Interviewer: The target is an archaeal DUF4258 domain-containing protein, with this sequence: MEIIYDSHASGRLAERADQLGISIDDALGRVKETLLLGNVSKSKRSRRNLVYCKYFHDNTSFFVVCKRRGRRILIKTVIIKEGRE

The starting binder is a nanobody: EVQLQASGGGFVQPGGSLRLSCAASGAIYGILNMGWFRQAPGKEREFVSAIAAEDADFHYYADSVKGRFTISRDNSKNTVYLQMNSLRAEDTATYYCAWLIQDRSGEYRWYWGQGTQVTVSS

The predicted pose of the binder on its target:
Amino acid sequence: MEIIYDSHASGRLAERADQLGISIDDALGRVKETLLLGNVSKSKRSRRNLVYCKYFHDNTSFFVVCKRRGRRILIKTVIIKEGRE
Amino acid sequence: EVQLQASGGGFVQPGGSLRLSCAASGAIYGILNMGWFRQAPGKEREFVSAIAAEDADFHYYADSVKGRFTISRDNSKNTVYLQMNSLRAEDTATYYCAWLIQDRSGEYRWYWGQGTQVTVSS
């Protein structure tokens, strides 16, 4: 499975993770965990996208907005929020 | 209706091996992920391992089982496996398979099997 970030998505992920004290390696690992273990729904903004959601022990939630195409996952954005949900 | 059947549990001595299987049947419109969880008496259910249906190399393990357990799948049989080696007393639990499956409505839901008992004791 190849994970491909949209042109600005990885930079935005790194910036948001830094603001929350999460290393980029940890954030990338959490994206993978979210894609495997998260609850999933169709995006309300674009029904062609899926939204994976997972809560983590440091009181953060990851929302991974993506498209799955065969062996590729295109990450459109990653939203990190404080709190459950 | 989706049904998940887990099997392969049993009694084994510490250091032994077991292989669990979980077959899915019924109204399946798509499969994203498959995984194994376990629950010991008096404890919360905990994650063991997960794998993507479309890519066997896209997988994840709990730290407590890394290097000892291997998840695999056979999509032609709608089956996920857990090879458990170097078993320890603390691995004693009921093991549950869970699959992230698309239903008729197009929604994705986690479906759970009944579980299979693994007991590791001298």

Where is the site?

Designer: It spans the target's helical residues from Lys32 to Leu37, then Gly38 and the strand carrying Asn39, Val40 and Lys42, with Met1, Arg68 and Arg71 nearby. Numbering is sequential along each chain, not by an antibody scheme. All structures and shifts in binding here are computed, not measured.

Interviewer: The first round is E54V, in the binder's CDR2. What happens?

Designer: The starting design has no reliable pose, so Glu54 has no assignable contacts. The replacement is predicted to diminish binding and is dropped. The variant cannot be placed either, so contacts offer no explanation.

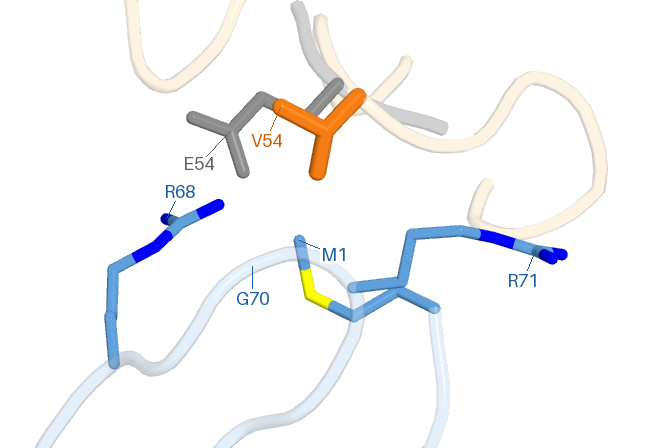
E54V beside target Met1, Arg68, Gly70 and Arg71, with the old side chain gray, the new one orange and target residues blue. Dashes in these pictures mark polar contacts in a single prediction; the text follows the consensus of the predictions, so the two can differ.

Interviewer: What about Y29F, in CDR1?

Designer: Tyr29 likewise has no defined partners. Removing its hydroxyl is predicted to boost binding greatly, and this becomes the current lead. The nanobody now has a credible pose, yet Phe29 makes no consistent contact with the target, so the effect may be indirect, perhaps through the loop's shape.

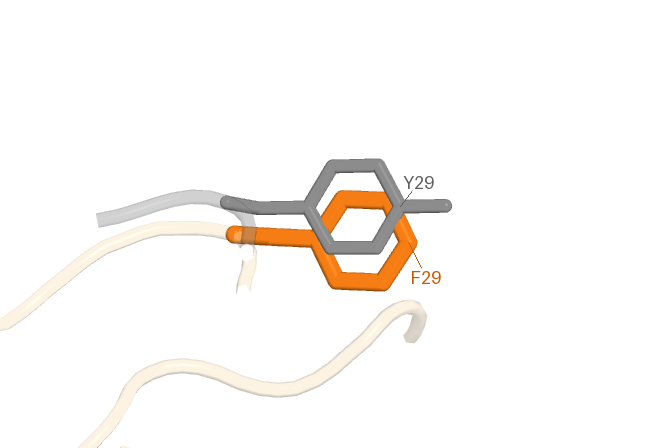
Y29F, with no target residue near enough to draw.

Interviewer: And G106Q, in CDR3?

Designer: Gly106 only grazes the target's Lys42. Predicted binding is essentially unchanged, so glycine stays. Glutamine grazes the same lysine, which suggests a peripheral position with room to spare.

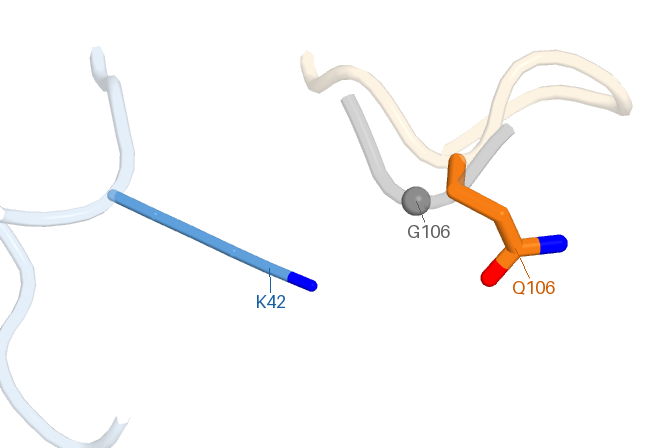
G106Q beside target Lys42.

Interviewer: How does Q102D+W110N fare, also in CDR3?

Designer: Gln102 brushes target Lys42, while Trp110 rests against target Leu36, Leu37 and Asn39 and hydrogen-bonds to the backbone of Gly38. The calculation strongly disfavors the pair, and no dependable pose remains. Asparagine probably cannot cover the leucines as an indole ring does, but the two replacements are not separated here.

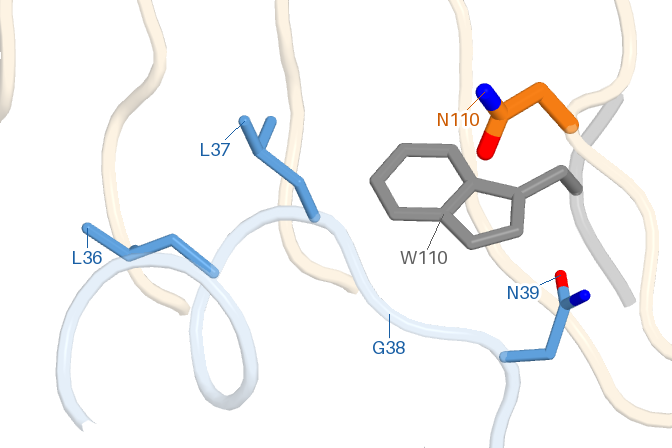
W110N overlaid on the earlier pose, with target Leu36, Leu37, Gly38 and Asn39.

Interviewer: What does L32V+L100F do?

Designer: Leu32 in CDR1 and Leu100 in CDR3 both lie against target Val40, and Leu32 also meets target Arg68. This variant is a far poorer predicted binder, with no clear placement. Shortening one leucine while enlarging the other may spoil the fit around the valine, though either could be responsible.

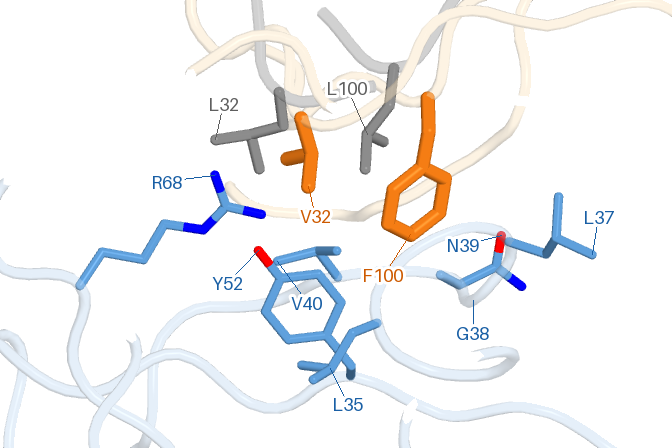
L32V+L100F overlaid on the earlier pose, near target Val40, Tyr52 and Arg68.

Interviewer: And L100K by itself?

Designer: Leu100 makes that nonpolar contact with target Val40. Lysine is predicted to diminish binding sharply, and the pose becomes uncertain. Burying a charge against a valine is a likely cost.

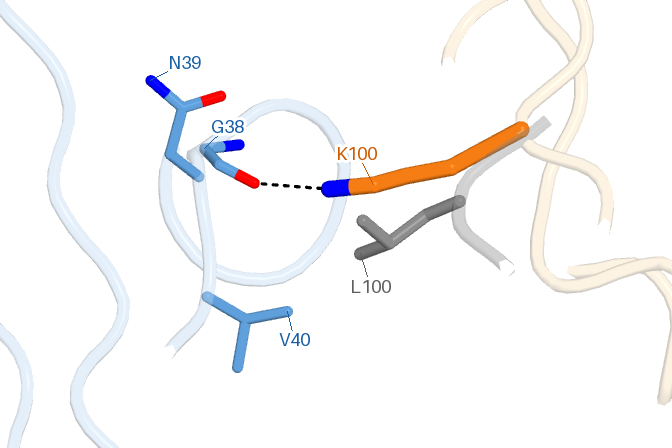
L100K with target Gly38, Asn39 and Val40.

Interviewer: What about N33K, in CDR1?

Designer: Asn33 hydrogen-bonds to the backbone of target Leu35 and Leu36 and nestles against Leu36. Lysine is heavily disfavored by the calculation, leaving no trustworthy pose. A short, neutral amide can meet backbone groups at close range, and lysine presumably cannot reproduce that geometry.

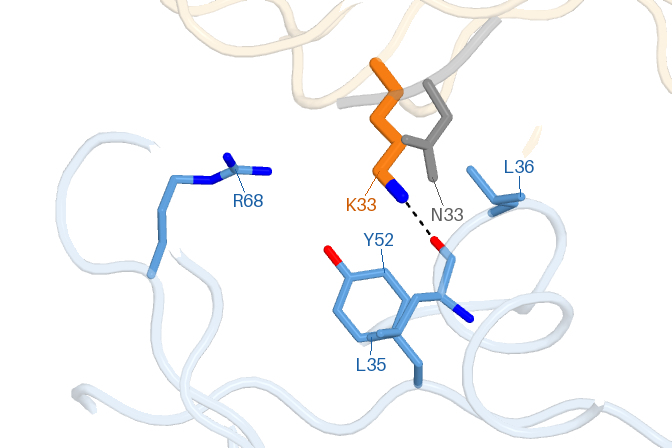
N33K with target Leu35, Leu36, Tyr52 and Arg68.

Interviewer: How about A50D+E54R, in CDR2?

Designer: Ala50 lightly touches target Leu36 and Leu37. In the current lead, Glu54 contacts target Met1 and forms a salt bridge with target Arg68. The pair makes a much poorer predicted binder that cannot be placed reliably. Aspartate would put a charge beside two leucines, and arginine would face another arginine; either might explain it.

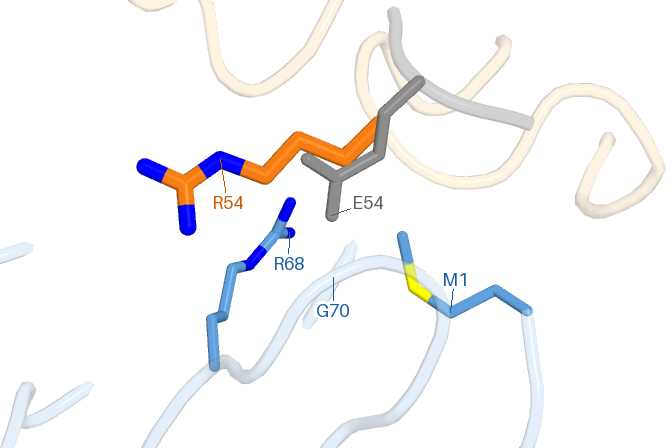
E54R overlaid on the earlier pose, with target Met1, Arg68 and Gly70.

Interviewer: And N33L+D55S?

Designer: Asn33 supplies those backbone hydrogen bonds. Asp55, in CDR2, sits against target Met1, hydrogen-bonds to its backbone and pairs with the charge of target Arg71. Together the replacements are predicted to diminish binding severely, and no firm pose emerges. Leucine's side chain cannot hydrogen-bond and serine has no charge, so two polar anchors may be weakened at once.

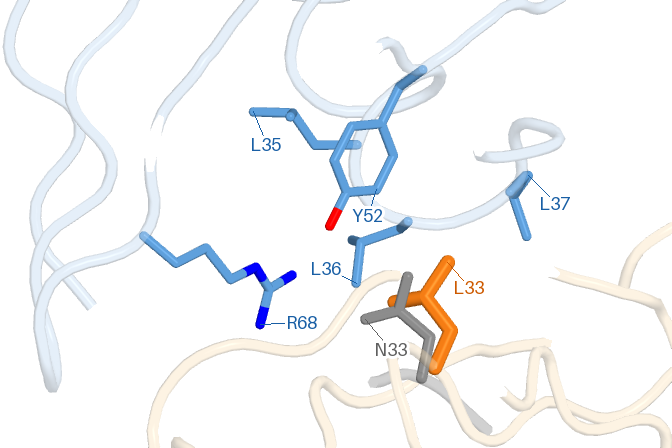
N33L overlaid on the earlier pose, near target Leu35, Leu36 and Leu37.

Interviewer: What comes of Y108L+W110N?

Designer: In CDR3, Tyr108 leans on target Val40, while Trp110 covers the target's leucine pair. The calculation disfavors this by a wide margin and finds no convincing pose. Losing two broad aromatic surfaces is a plausible cause, though this round cannot apportion it.

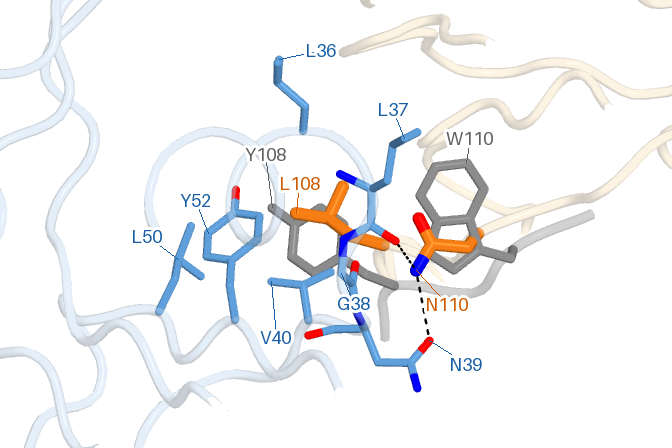
Y108L+W110N with target Leu36 through Val40, Leu50 and Tyr52.

Interviewer: And L32I+L100Y?

Designer: These are again the binder's leucines beside target Val40. The result is a far poorer predicted binder, without a settled pose. As with L32V+L100F, a beta-branched residue arrives together with an aromatic one, suggesting that shape matters here as well as nonpolar character.

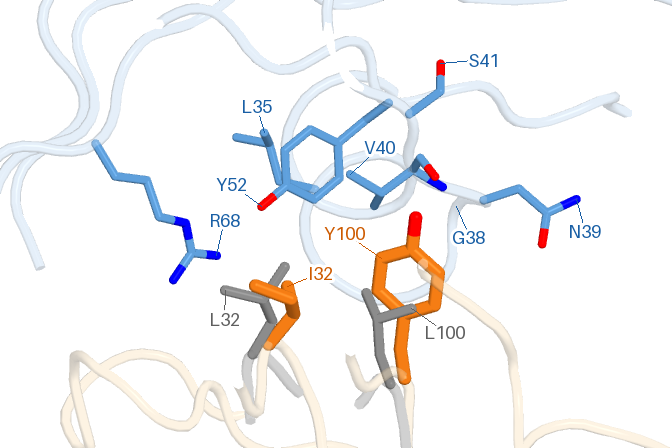
L32I+L100Y overlaid on the earlier pose, near target Val40, Tyr52 and Arg68.

Interviewer: What does A52P do in CDR2?

Designer: Ala52 just reaches target Met1 and Leu36. Proline is predicted to diminish binding greatly, and the placement becomes unreliable. Such faint contacts hardly explain that. Proline restricts the backbone and removes its amide hydrogen, so it may distort the loop.

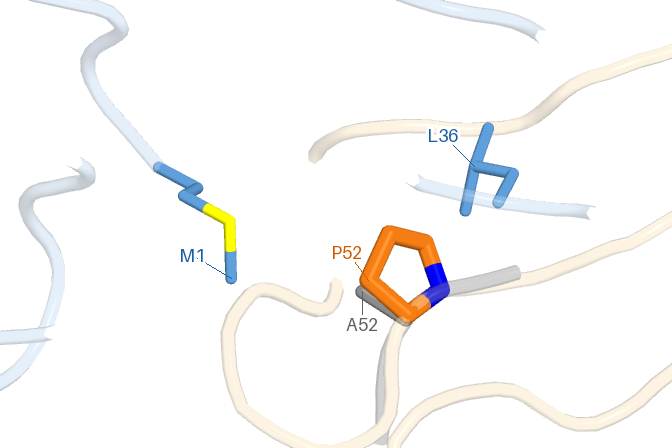
A52P overlaid on the earlier pose, with target Met1 and Leu36.

Interviewer: What about Y108L alone?

Designer: Tyr108 rests on target Val40. Even with Trp110 retained, leucine is strongly disfavored by the calculation and yields no secure pose. A nonpolar side chain is apparently not enough; the tyrosine's reach or flat ring may be needed.

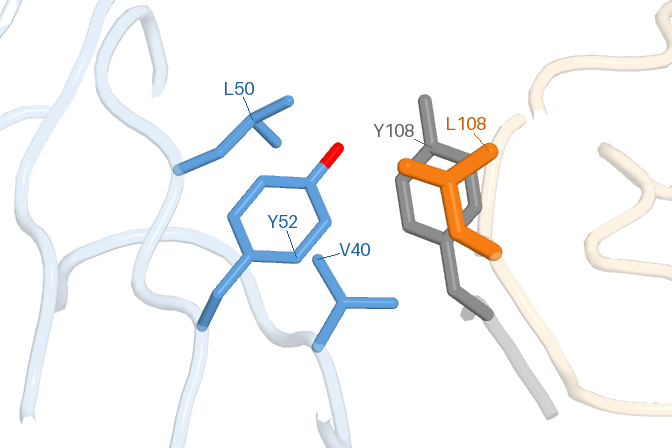
Y108L with target Val40, Leu50 and Tyr52.

Interviewer: And A50V?

Designer: The current lead still carries only Y29F, and its Ala50 scarcely reaches target Leu36 and Leu37. Valine gives a better predicted binder and is carried forward. It packs against both leucines, so its two extra methyl groups probably fill space that alanine leaves open.

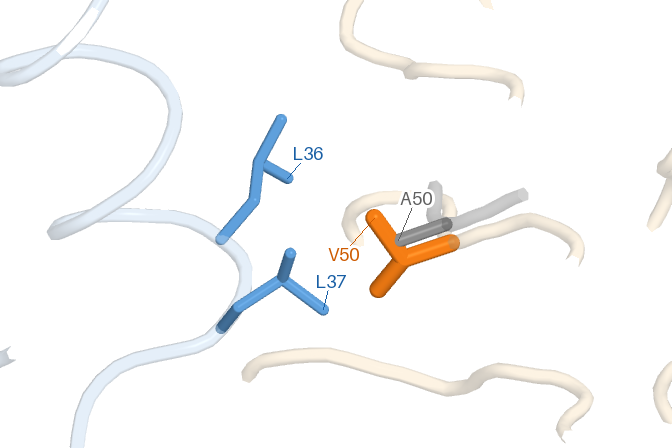
A50V with target Leu36 and Leu37.

Interviewer: How does E54Y+G106Q fare?

Designer: With Val50 present, Glu54 only skims target Met1, Arg68, Gly70 and Arg71, without the earlier salt bridge, and Gly106 grazes target Lys42. The calculation favors the pair, and both join the current lead. Tyr54 lies against Met1 and Arg68, Gln106 still just brushes Lys42, and the binder's Leu32 loses its contact with Arg68. An aromatic ring suits methionine and the flat end of arginine. Since G106Q made little difference earlier, tyrosine is the likelier contributor, although it is not tried alone.

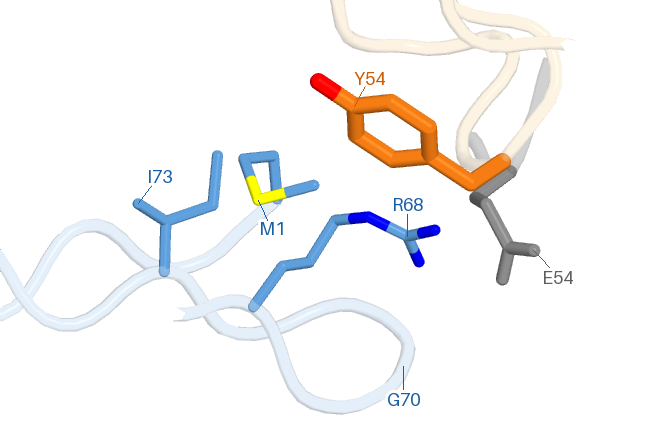
E54Y with target Met1, Arg68, Gly70 and Ile73.

Interviewer: What about N33V+D55R?

Designer: Asn33 still bonds to the backbone of target Leu35 and Leu36, and Asp55 engages target Met1 and Arg71. This is a much poorer predicted binder, with no reliable pose, and it is dropped. Valine lacks the amide, and arginine would turn a salt bridge into repulsion; either or both may be the cause.

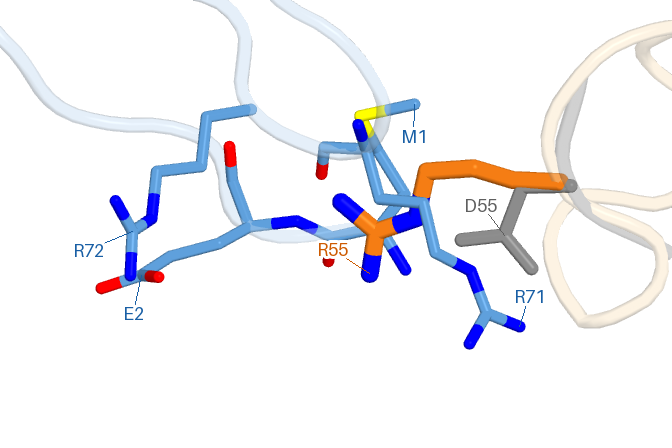
D55R overlaid on the earlier pose, with target Met1, Glu2, Arg71 and Arg72.

Interviewer: Which design comes out best overall?

Designer: The one carrying Y29F+A50V+E54Y+G106Q, a far better predicted binder than the start, with a confidently modelled interface: EVQLQASGGGFVQPGGSLRLSCAASGAIFGILNMGWFRQAPGKEREFVSVIAAYDADFHYYADSVKGRFTISRDNSKNTVYLQMNSLRAEDTATYYCAWLIQDRSQEYRWYWGQGTQVTVSS

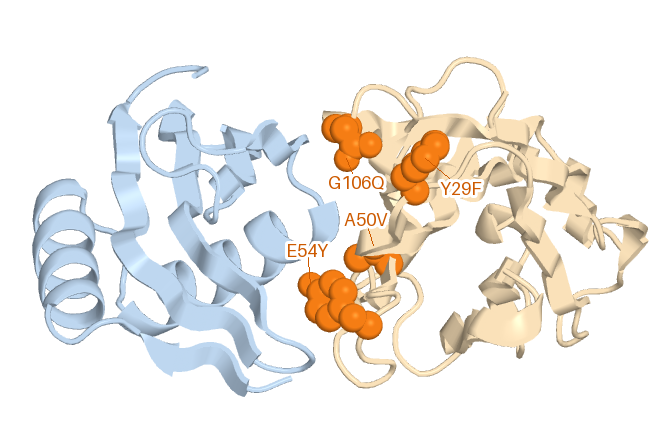
The whole final complex, with the target pale blue, the binder pale orange and side chains that differ from the start as orange spheres.

Interviewer: What does this target want from a binder?

Designer: The predictions favor well-fitted nonpolar cover for the target's Leu36, Leu37 and Val40. On the binder, that means valine at 50 against both leucines, Trp110 on Leu37 with a hydrogen bond to the target's Gly38 backbone, and Leu100 and Tyr108 on Val40. They also favor phenylalanine at 29, apparently indirectly, and probably tyrosine at 54, against target Met1 and Arg68. Position 106 accepts glycine or glutamine.

The favored designs keep two short polar anchors: Asn33 for the target's backbone at Leu35 and Leu36, and Asp55 for its Met1 and Arg71. Other modelled contacts go untested: binder Phe47 meets target Leu37, binder Phe58 spans target Met1, Ile3, Lys32, Leu35 and Leu36, and binder His59 and Tyr60 hydrogen-bond to target Lys32 and Glu33, respectively.

The predictions argue against lysine at binder position 33 or 100, proline at 52 and leucine at 108. On evidence from paired replacements only, they also discourage reshaping Leu32 and Leu100 together, giving up Trp110 or Asp55, and placing an acid beside the target's leucines or arginine opposite its arginines.